The starting design is a helical minibinder of 80 residues, and its target is 8-oxo-dGTP diphosphatase.

Target sequence: MARWEPVQTERASESEQTERRDPKVVVGAAIIADGRVLACARSAPPEVAGMWEFPGGKVEPGESETAALVRECAEELAVRVEIGDRVGRNVRMAHGRSVLKVYAARLLHGDRPKALEHSALRWLSAAELDTVTWLPADAPIVAALRPLLLAD

Starting design: SPPTPGEIEAREDAILRKVFAIQQEIRTGNFDAARLQREIQALVTAAEALPEEFRAEIRAYKVLVGPMIAYYEEERRKAQ

In silico complex, binder last:
């Protein structure tokens, strides 16, 4: 699953200290319906199994961030989505080698998510956001999302 | 007085480096769990003066430290 990348065990600070490359972009979808957001439980790798995330993945070469989100939602959940505005800030991962960008999204055509890659799915209200353990990269996004869910 | 944007970024980077060092140590399977729990808690405390989104990130790393410790202790035990 491209959304969780454990820190490499090499002594990265020594080999990467002078390297400056644009980080790989990982996109996530905060799919919102009826004042609730869809949270997805990781099934792998074992060290984060049972932790929760927004669905998504790496942007592929030649692919827009929006196209990547549409593709990842189809692959992971079997749903079609419309992509909205950013939620929260960019969140650095993997010692800055990747950056997470999360977009609000909504389901199209009455589609219902299926857990094709995740171990569980939950629709969470603002009050329920803390009832699951979020991956660290997703936690700042949850903090930014809470007031948006409460706005109605 | 509140820190400047550059000071905020520098403090966030310093905290994240220490978080990642804790995780790297956990992956060795040879560590003092109580010390690492104290260290991650100290980083949560250090983050209190920083923006809420970053505080949430560091709190989530703290929550992950326990399961990571348990997982890598068991992996080391199986390898012996």
């Amino acid at each position: 699953m491209a959304r969780w990348e454990p820190v490499q065990t090499e002594r990265a600070s020594e080999s990467e200290q002078t390297e400056r490359r644009d980080p790989k972009v990982v996109v996530g979808a905060a799919i919102i319906a009826d004042g609730r957001v869809l949270a997805c439980a990781r099934s792998a790798p074992p060290e984060v199994a049972g932790m929760w995330e927004f669905p998504g993945g790496k942007v592929e070469p030649g692919e827009s961030e929006t196209a990547a989100l549409v593709r990842e939602c189809a692959e992971e959940l079997a749903v079609r989505v419309e992509i909205g505005d950013r939620v929260g800030r960019n969140v650095r991962m993997a010692h800055g080698r990747s950056v997470l960008k999360v977009y609000a999204a909504r389901l199209l055509h009455g589609d219902r998510p299926k857990a094709l890659e995740h171990s569980a799915l939950r629709w969470l209200s603002a009050a329920e956001l803390d009832t699951v353990t979020w991956l660290p990269a997703d936690a700042p996004i949850v903090a930014a999302l809470r007031p948006l869910l409460l706005a109605d | 007085s509140p820190p400047t944007p550059g000071e905020i970024e520098a403090r966030e980077d310093a905290i994240l480096r220490k978080v990642f060092a804790i995780q790297q140590e956990i992956r060795t399977g040879n560590f003092d769990a109580a010390r690492l729990q104290r260290e991650i808690q100290a980083l949560v405390t250090a983050a209190e003066a920083l923006p809420e989104e970053f505080r949430a990130e560091i709190r989530a790393y703290k929550v992950l430290v326990g399961p990571m410790i348990a997982y890598y202790e068991e992996e080391r035990r199986k390898a012996q």

All structures and binding effects here are computed, so experiments might show something different.

The binder meets the target with helices 1 and 3. On helix 1, F20 rests against target V7 and H95, while R27 touches target P6 and V7 and forms a salt bridge with target E47. On helix 3, E53 pairs with target R89, and A60, Y61 and L64 gather around target P136. Further along, binder Y71 and Y72 meet the target loop carrying E47.

## Candidate 1

F20→L, R27→F and A60→Q together give a far poorer predicted binder. No reliable bound pose emerges, so the new contacts are unknown. Phenylalanine cannot keep the salt bridge to target E47, and glutamine may be too large for alanine's place against target P136.

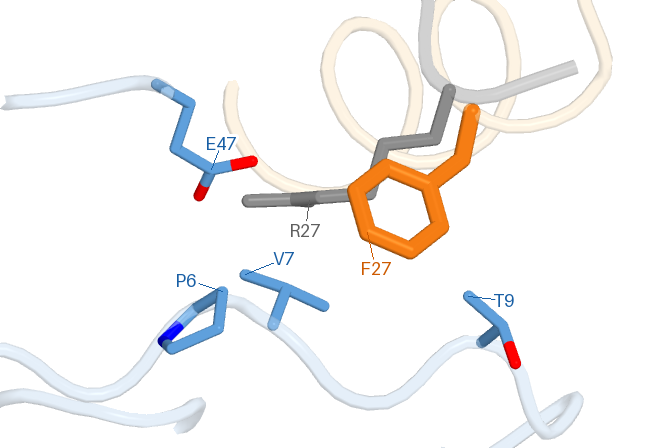
R27→F overlaid on the earlier pose, with the old side chain in gray, the new one in orange and target P6, V7, T9 and E47 in blue. Throughout, dashed lines are the polar contacts of just the one model drawn; the description keeps to bonds found in a majority of the models.

## Candidate 2

With L16→Y, Q24→E and R27→N, predicted affinity is much lower. Binder L16 has no stable contact to lose and Q24 only grazes target T9 and R11, so the clearest sacrifice is the R27 salt bridge. The new pose is too uncertain to confirm this.

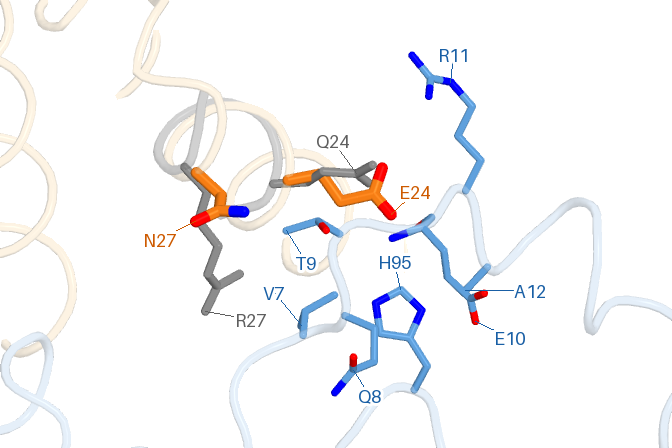
R27→N and Q24→E on the earlier pose, near target V7, T9, R11 and H95.

## Candidate 3

The combination E53→Q, Y61→A and A70→P is predicted to be strongly deleterious, and it cannot be placed reliably. It removes the charge facing target R89 and a ring lying on target P136. Binder position 70 makes no lasting contact, but proline there could distort helix 3.

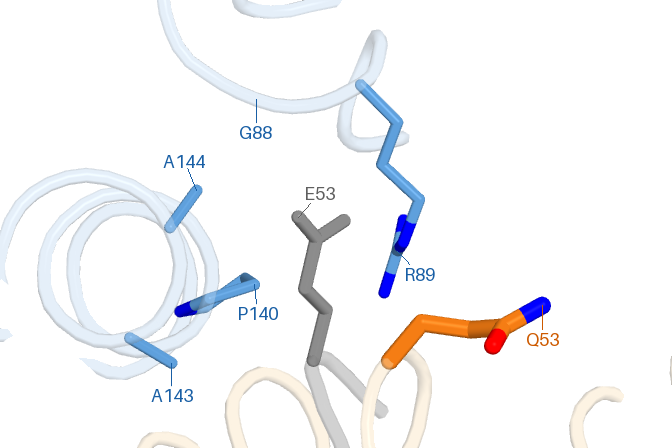
E53→Q on the earlier pose, beside target R89 and P140.

## Candidate 4

A design carrying F20→H, R27→Y and Y71→L is predicted to bind far worse. The replaced side chains touch target V7, H95, P46 and E47, among others. Without a trustworthy pose, one can only suspect that altering two partners of target E47 at once is costly.

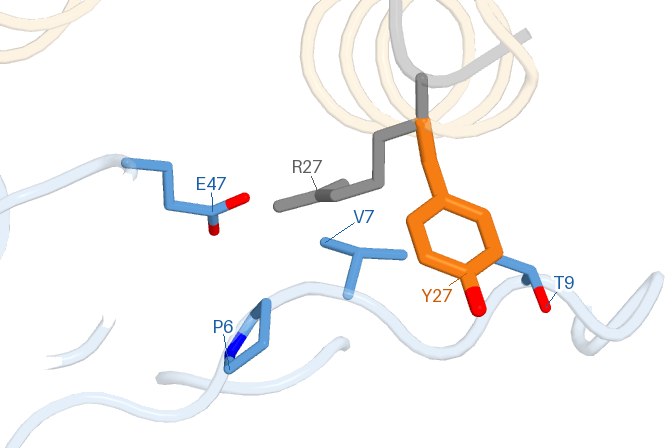
R27→Y on the earlier pose, with target P6, V7, T9 and E47.

## Candidate 5

The predicted effect of F54→Q with A60→V is strongly negative, and the binding mode is unresolved. Binder F54 only brushes target R89, though it may support the binder's own fold. Binder A60 sits directly on target P136, where a branched valine may crowd the interface.

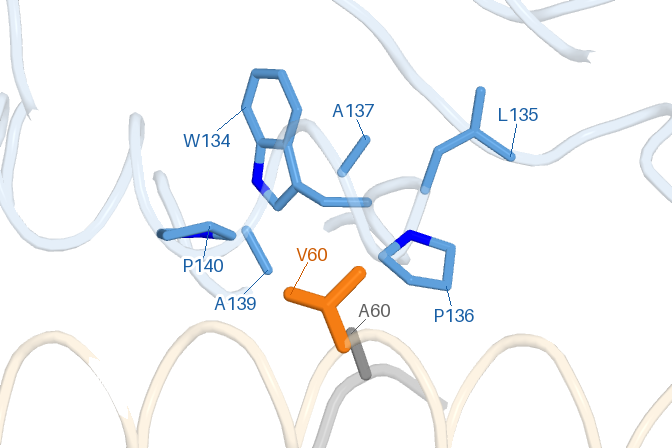
A60→V on the earlier pose, facing target L135, P136 and A139.

## Candidate 6

F20→I, E52→N and A60→V make a much poorer predicted binder, with no dependable pose. Binder E52 scarcely reaches target A143, whereas F20 contacts target V7 and H95. Valine at binder position 60 again accompanies a large loss, but it is never tested alone.

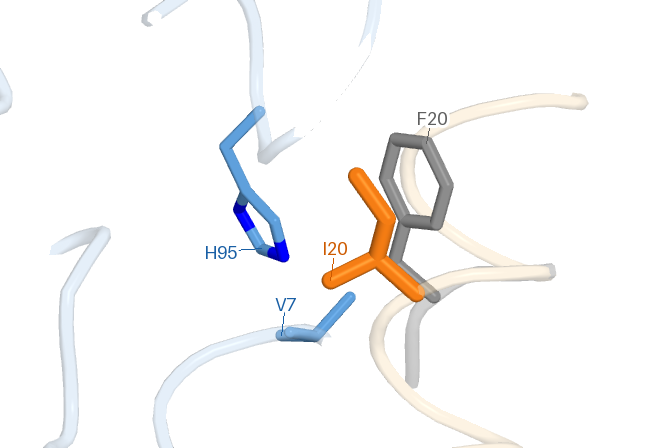
F20→I on the earlier pose, next to target V7 and H95.

## Candidate 7

After F20→R and Y61→V, predicted affinity is far lower. Two aromatic rings disappear, one from target V7 and H95 and the other from target P136. Valine may be too short to replace tyrosine, although the placement is too doubtful to tell.

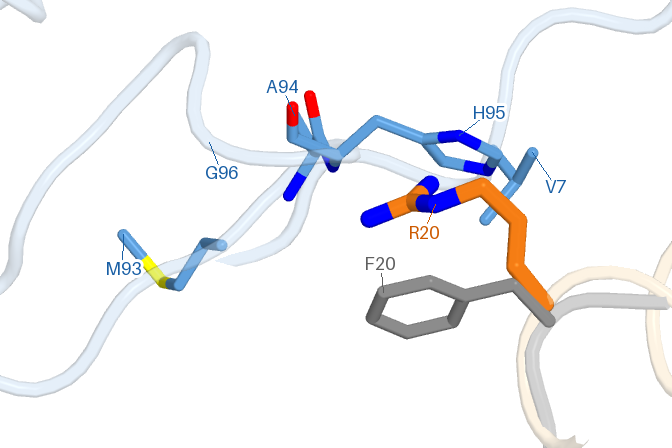
F20→R on the earlier pose, near target V7, A94 and H95.

## Candidate 8

The set L16→A, R27→K and Y71→R is predicted to be deleterious. Binder position 16 still has no steady contact. Binder K27 hydrogen-bonds to the backbone of target V7, and the salt bridge with target E47 passes to binder R71. Contacts with target P6 and P46 disappear, as does the hydrogen bond from binder Y72 to target E47, and these losses may outweigh the gains.

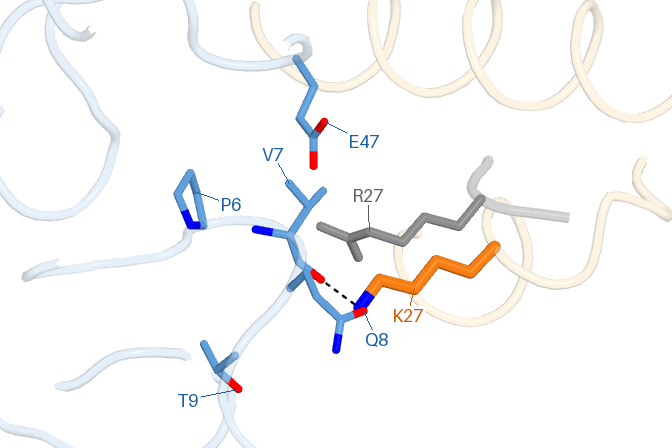
R27→K with target P6, V7, Q8 and E47.

## Candidate 9

F20→D and A46→E yield a better predicted binder, which replaces the starting design as the best design so far. Binder D20 keeps phenylalanine's contacts with target V7 and H95 and adds a hydrogen bond to that histidine. Position 46, on binder helix 2, has no stable target contact before or after. The new bond is a plausible explanation, though the two substitutions are not separated. Both carry forward.

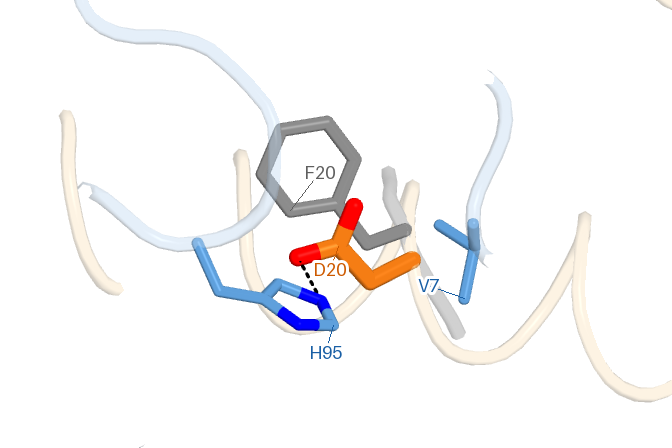
F20→D beside target V7 and H95.

## Candidate 10

With D20→S, V63→S and Y72→K, the design is predicted to bind much worse than candidate 9. The substitutions put at risk the hydrogen bonds to target H95 and E47 and valine's packing against target T133. No credible pose shows what replaces them.

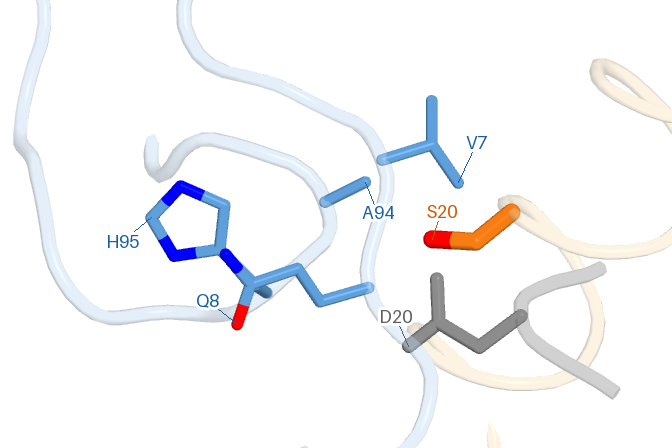
D20→S with target V7, Q8, A94 and H95.

## Candidate 11

Q23→V, E53→Y and Y61→F have a large negative predicted effect and leave the pose uncertain. Binder Q23 only skims target W4 and V7. Tyrosine at position 53 gives up the charge pairing with target R89, while phenylalanine at 61 keeps the ring but loses its hydroxyl.

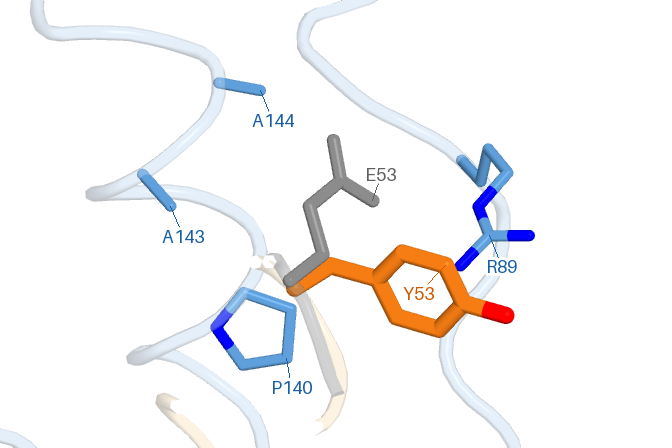
E53→Y on the earlier pose, near target R89 and P140.

## Candidate 12

With R27→E, E53→D and E57→Q, predicted affinity is much higher. This becomes the best design so far, and all three substitutions carry forward.

Binder E27 gives up arginine's salt bridge with target E47. It lies along target P6, V7 and Q8 and hydrogen-bonds to the backbone of the latter two. These residues begin a helix, where exposed backbone NH groups generally suit a carboxylate.

Binder D53 retains the salt bridge to target R89 and the contact with target P140. Binder Q57 leaves target P136, stays on P140 and gains a hydrogen bond to the backbone of target R92. Elsewhere, binder E9 now touches target R92, and binder E12 forms salt bridges with target R89 and R92. This suggests that helix 1 is better seated, but no single substitution can take the credit.

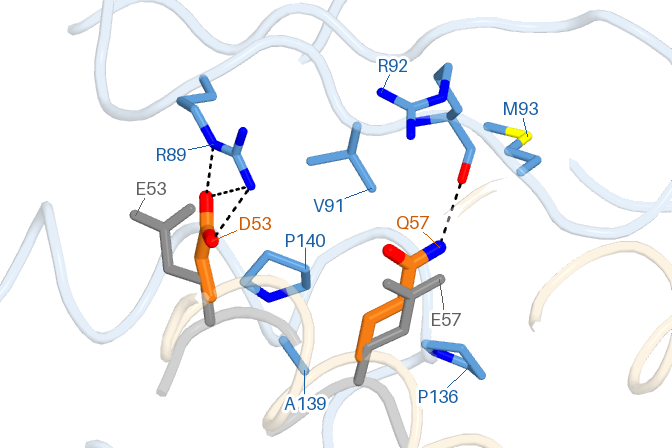
E57→Q and E53→D among target R89, R92, P136 and P140.

## Candidate 13

The pair Q24→E and A56→G gives a poorer predicted binder than candidate 12. Binder Q24 rests on target V7 and R11, whereas E24 only grazes target R3. Glycine nearly loses alanine's contact with target A139 and may loosen helix 3. Binder Q23 also leaves target V7, and binder E27 loses its contact with target P6 and its bond to the V7 backbone.

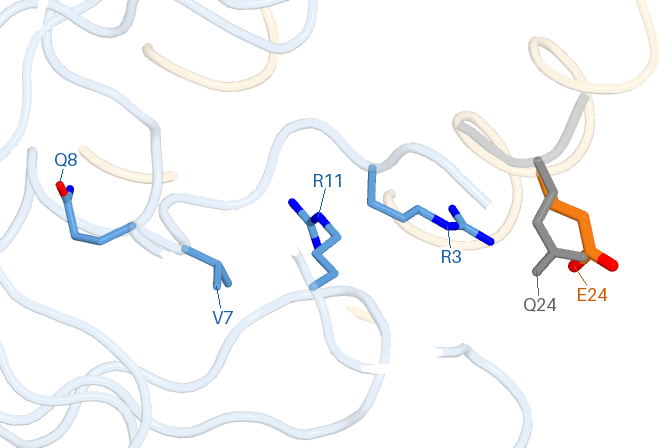
Q24→E with target R3, V7, Q8 and R11.

## Candidate 14

Combining D13→Q with L64→F is predicted to be deleterious. Binder F64 keeps leucine's contacts with target V48, M51 and P136 and adds target W4. However, Q13 cannot keep aspartate's salt bridge to target R92, and binder E9 and E12 lose their interactions with that arginine too. The extra packing apparently does not compensate.

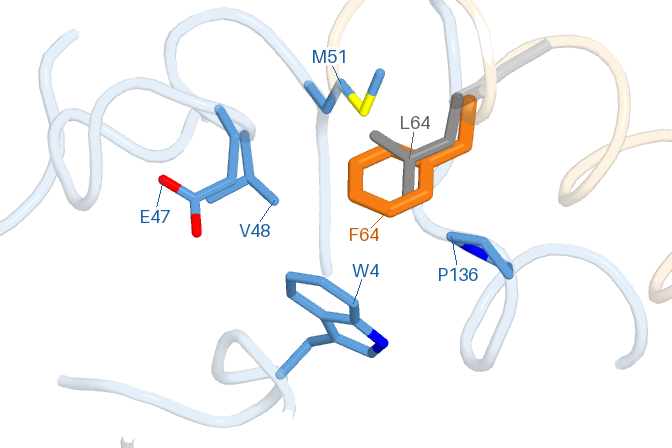
L64→F against target W4, V48, M51 and P136.

## Candidate 15

For L16→V, Q24→S and Q57→K, the predicted effect is strongly negative, with no reliable placement. The shorter side chains may forfeit the packing of L16 on target R92 and A94 and of Q24 on target V7 and R11. Lysine replaces the glutamine bonded to the backbone of target R92, bringing a positive charge near target arginines.

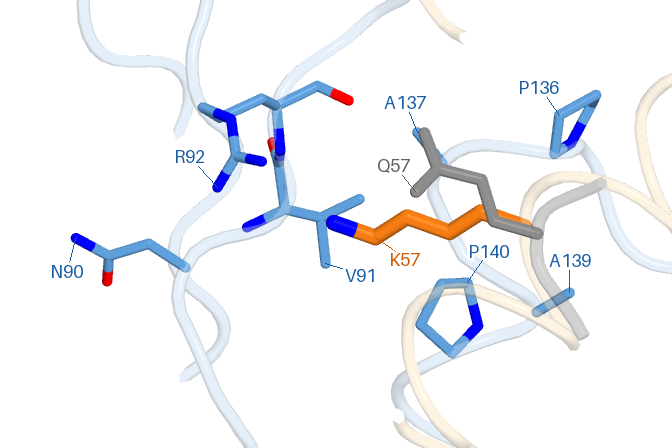
Q57→K on the earlier pose, near target R92, P136 and P140.

## Candidate 16

A design with E27→D, D53→N and A60→F is predicted to bind far worse, and its pose shifts. Binder D27, perhaps too short, holds none of glutamate's contacts. Binder N53 trades the salt bridge with target R89 for a hydrogen bond to the backbone of target P136. Binder F60 reaches beyond target P136 to V48 and L135, but its bulk may displace the binder. Although binder Q57 and V63 gain contacts, binder E9 and L16 leave target R92, and binder E12 loses target R89.

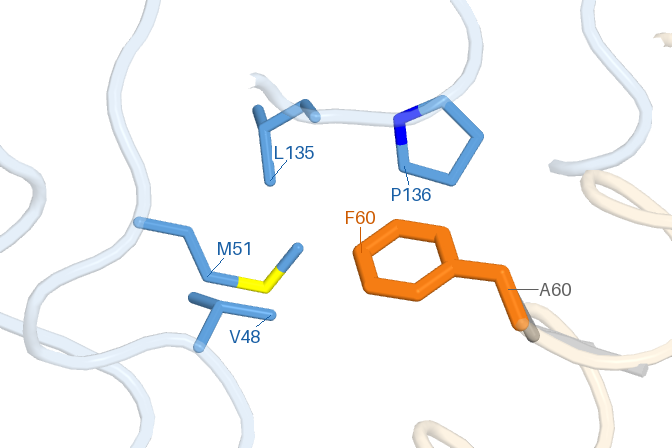
A60→F with the old binder overlaid on the new pose, beside target V48, M51, L135 and P136.

## Best design overall

Candidate 12 is the best design overall, with far higher predicted affinity than the start and a confidently modelled interface. It carries F20→D, R27→E, A46→E, E53→D and E57→Q.

Final sequence: SPPTPGEIEAREDAILRKVDAIQQEIETGNFDAARLQREIQALVTEAEALPEDFRAQIRAYKVLVGPMIAYYEEERRKAQ

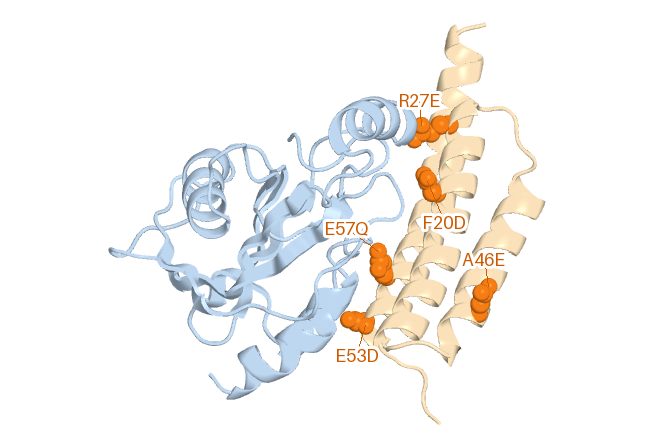
The final complex, with the target in pale blue, the binder in pale orange and side chains that differ from the start as orange spheres.

On binder helix 1, the predictions favor an acidic face. E12 and D13 pair with target R92, and E12 also reaches target R89. Binder D20 pairs with target R11 in the final pose while touching target A94 and H95. At position 27, glutamate has the reach to bond to the backbone of target V7 and Q8. Between these acids, binder L16, V19, Q23 and Q24 supply packing.

On binder helix 3, they favor an acid at 53 for target R89, a neutral amide at 57 for the target R92 backbone, and small alanines at 56 and 60 against target A139 and P136. Tyrosine at 61 both covers target P136 and bonds to the target A94 backbone. Leucine at 64 meets the hydrophobic patch around target M51, and tyrosines at 71 and 72 hold the target E47 loop.

Because substitutions always come in groups, preferences at single positions remain inferences. The predictions argue against enlarging binder position 60, neutralizing 13 or 53, replacing Q24 or Y61, shortening E27, or putting proline or glycine into helix 3.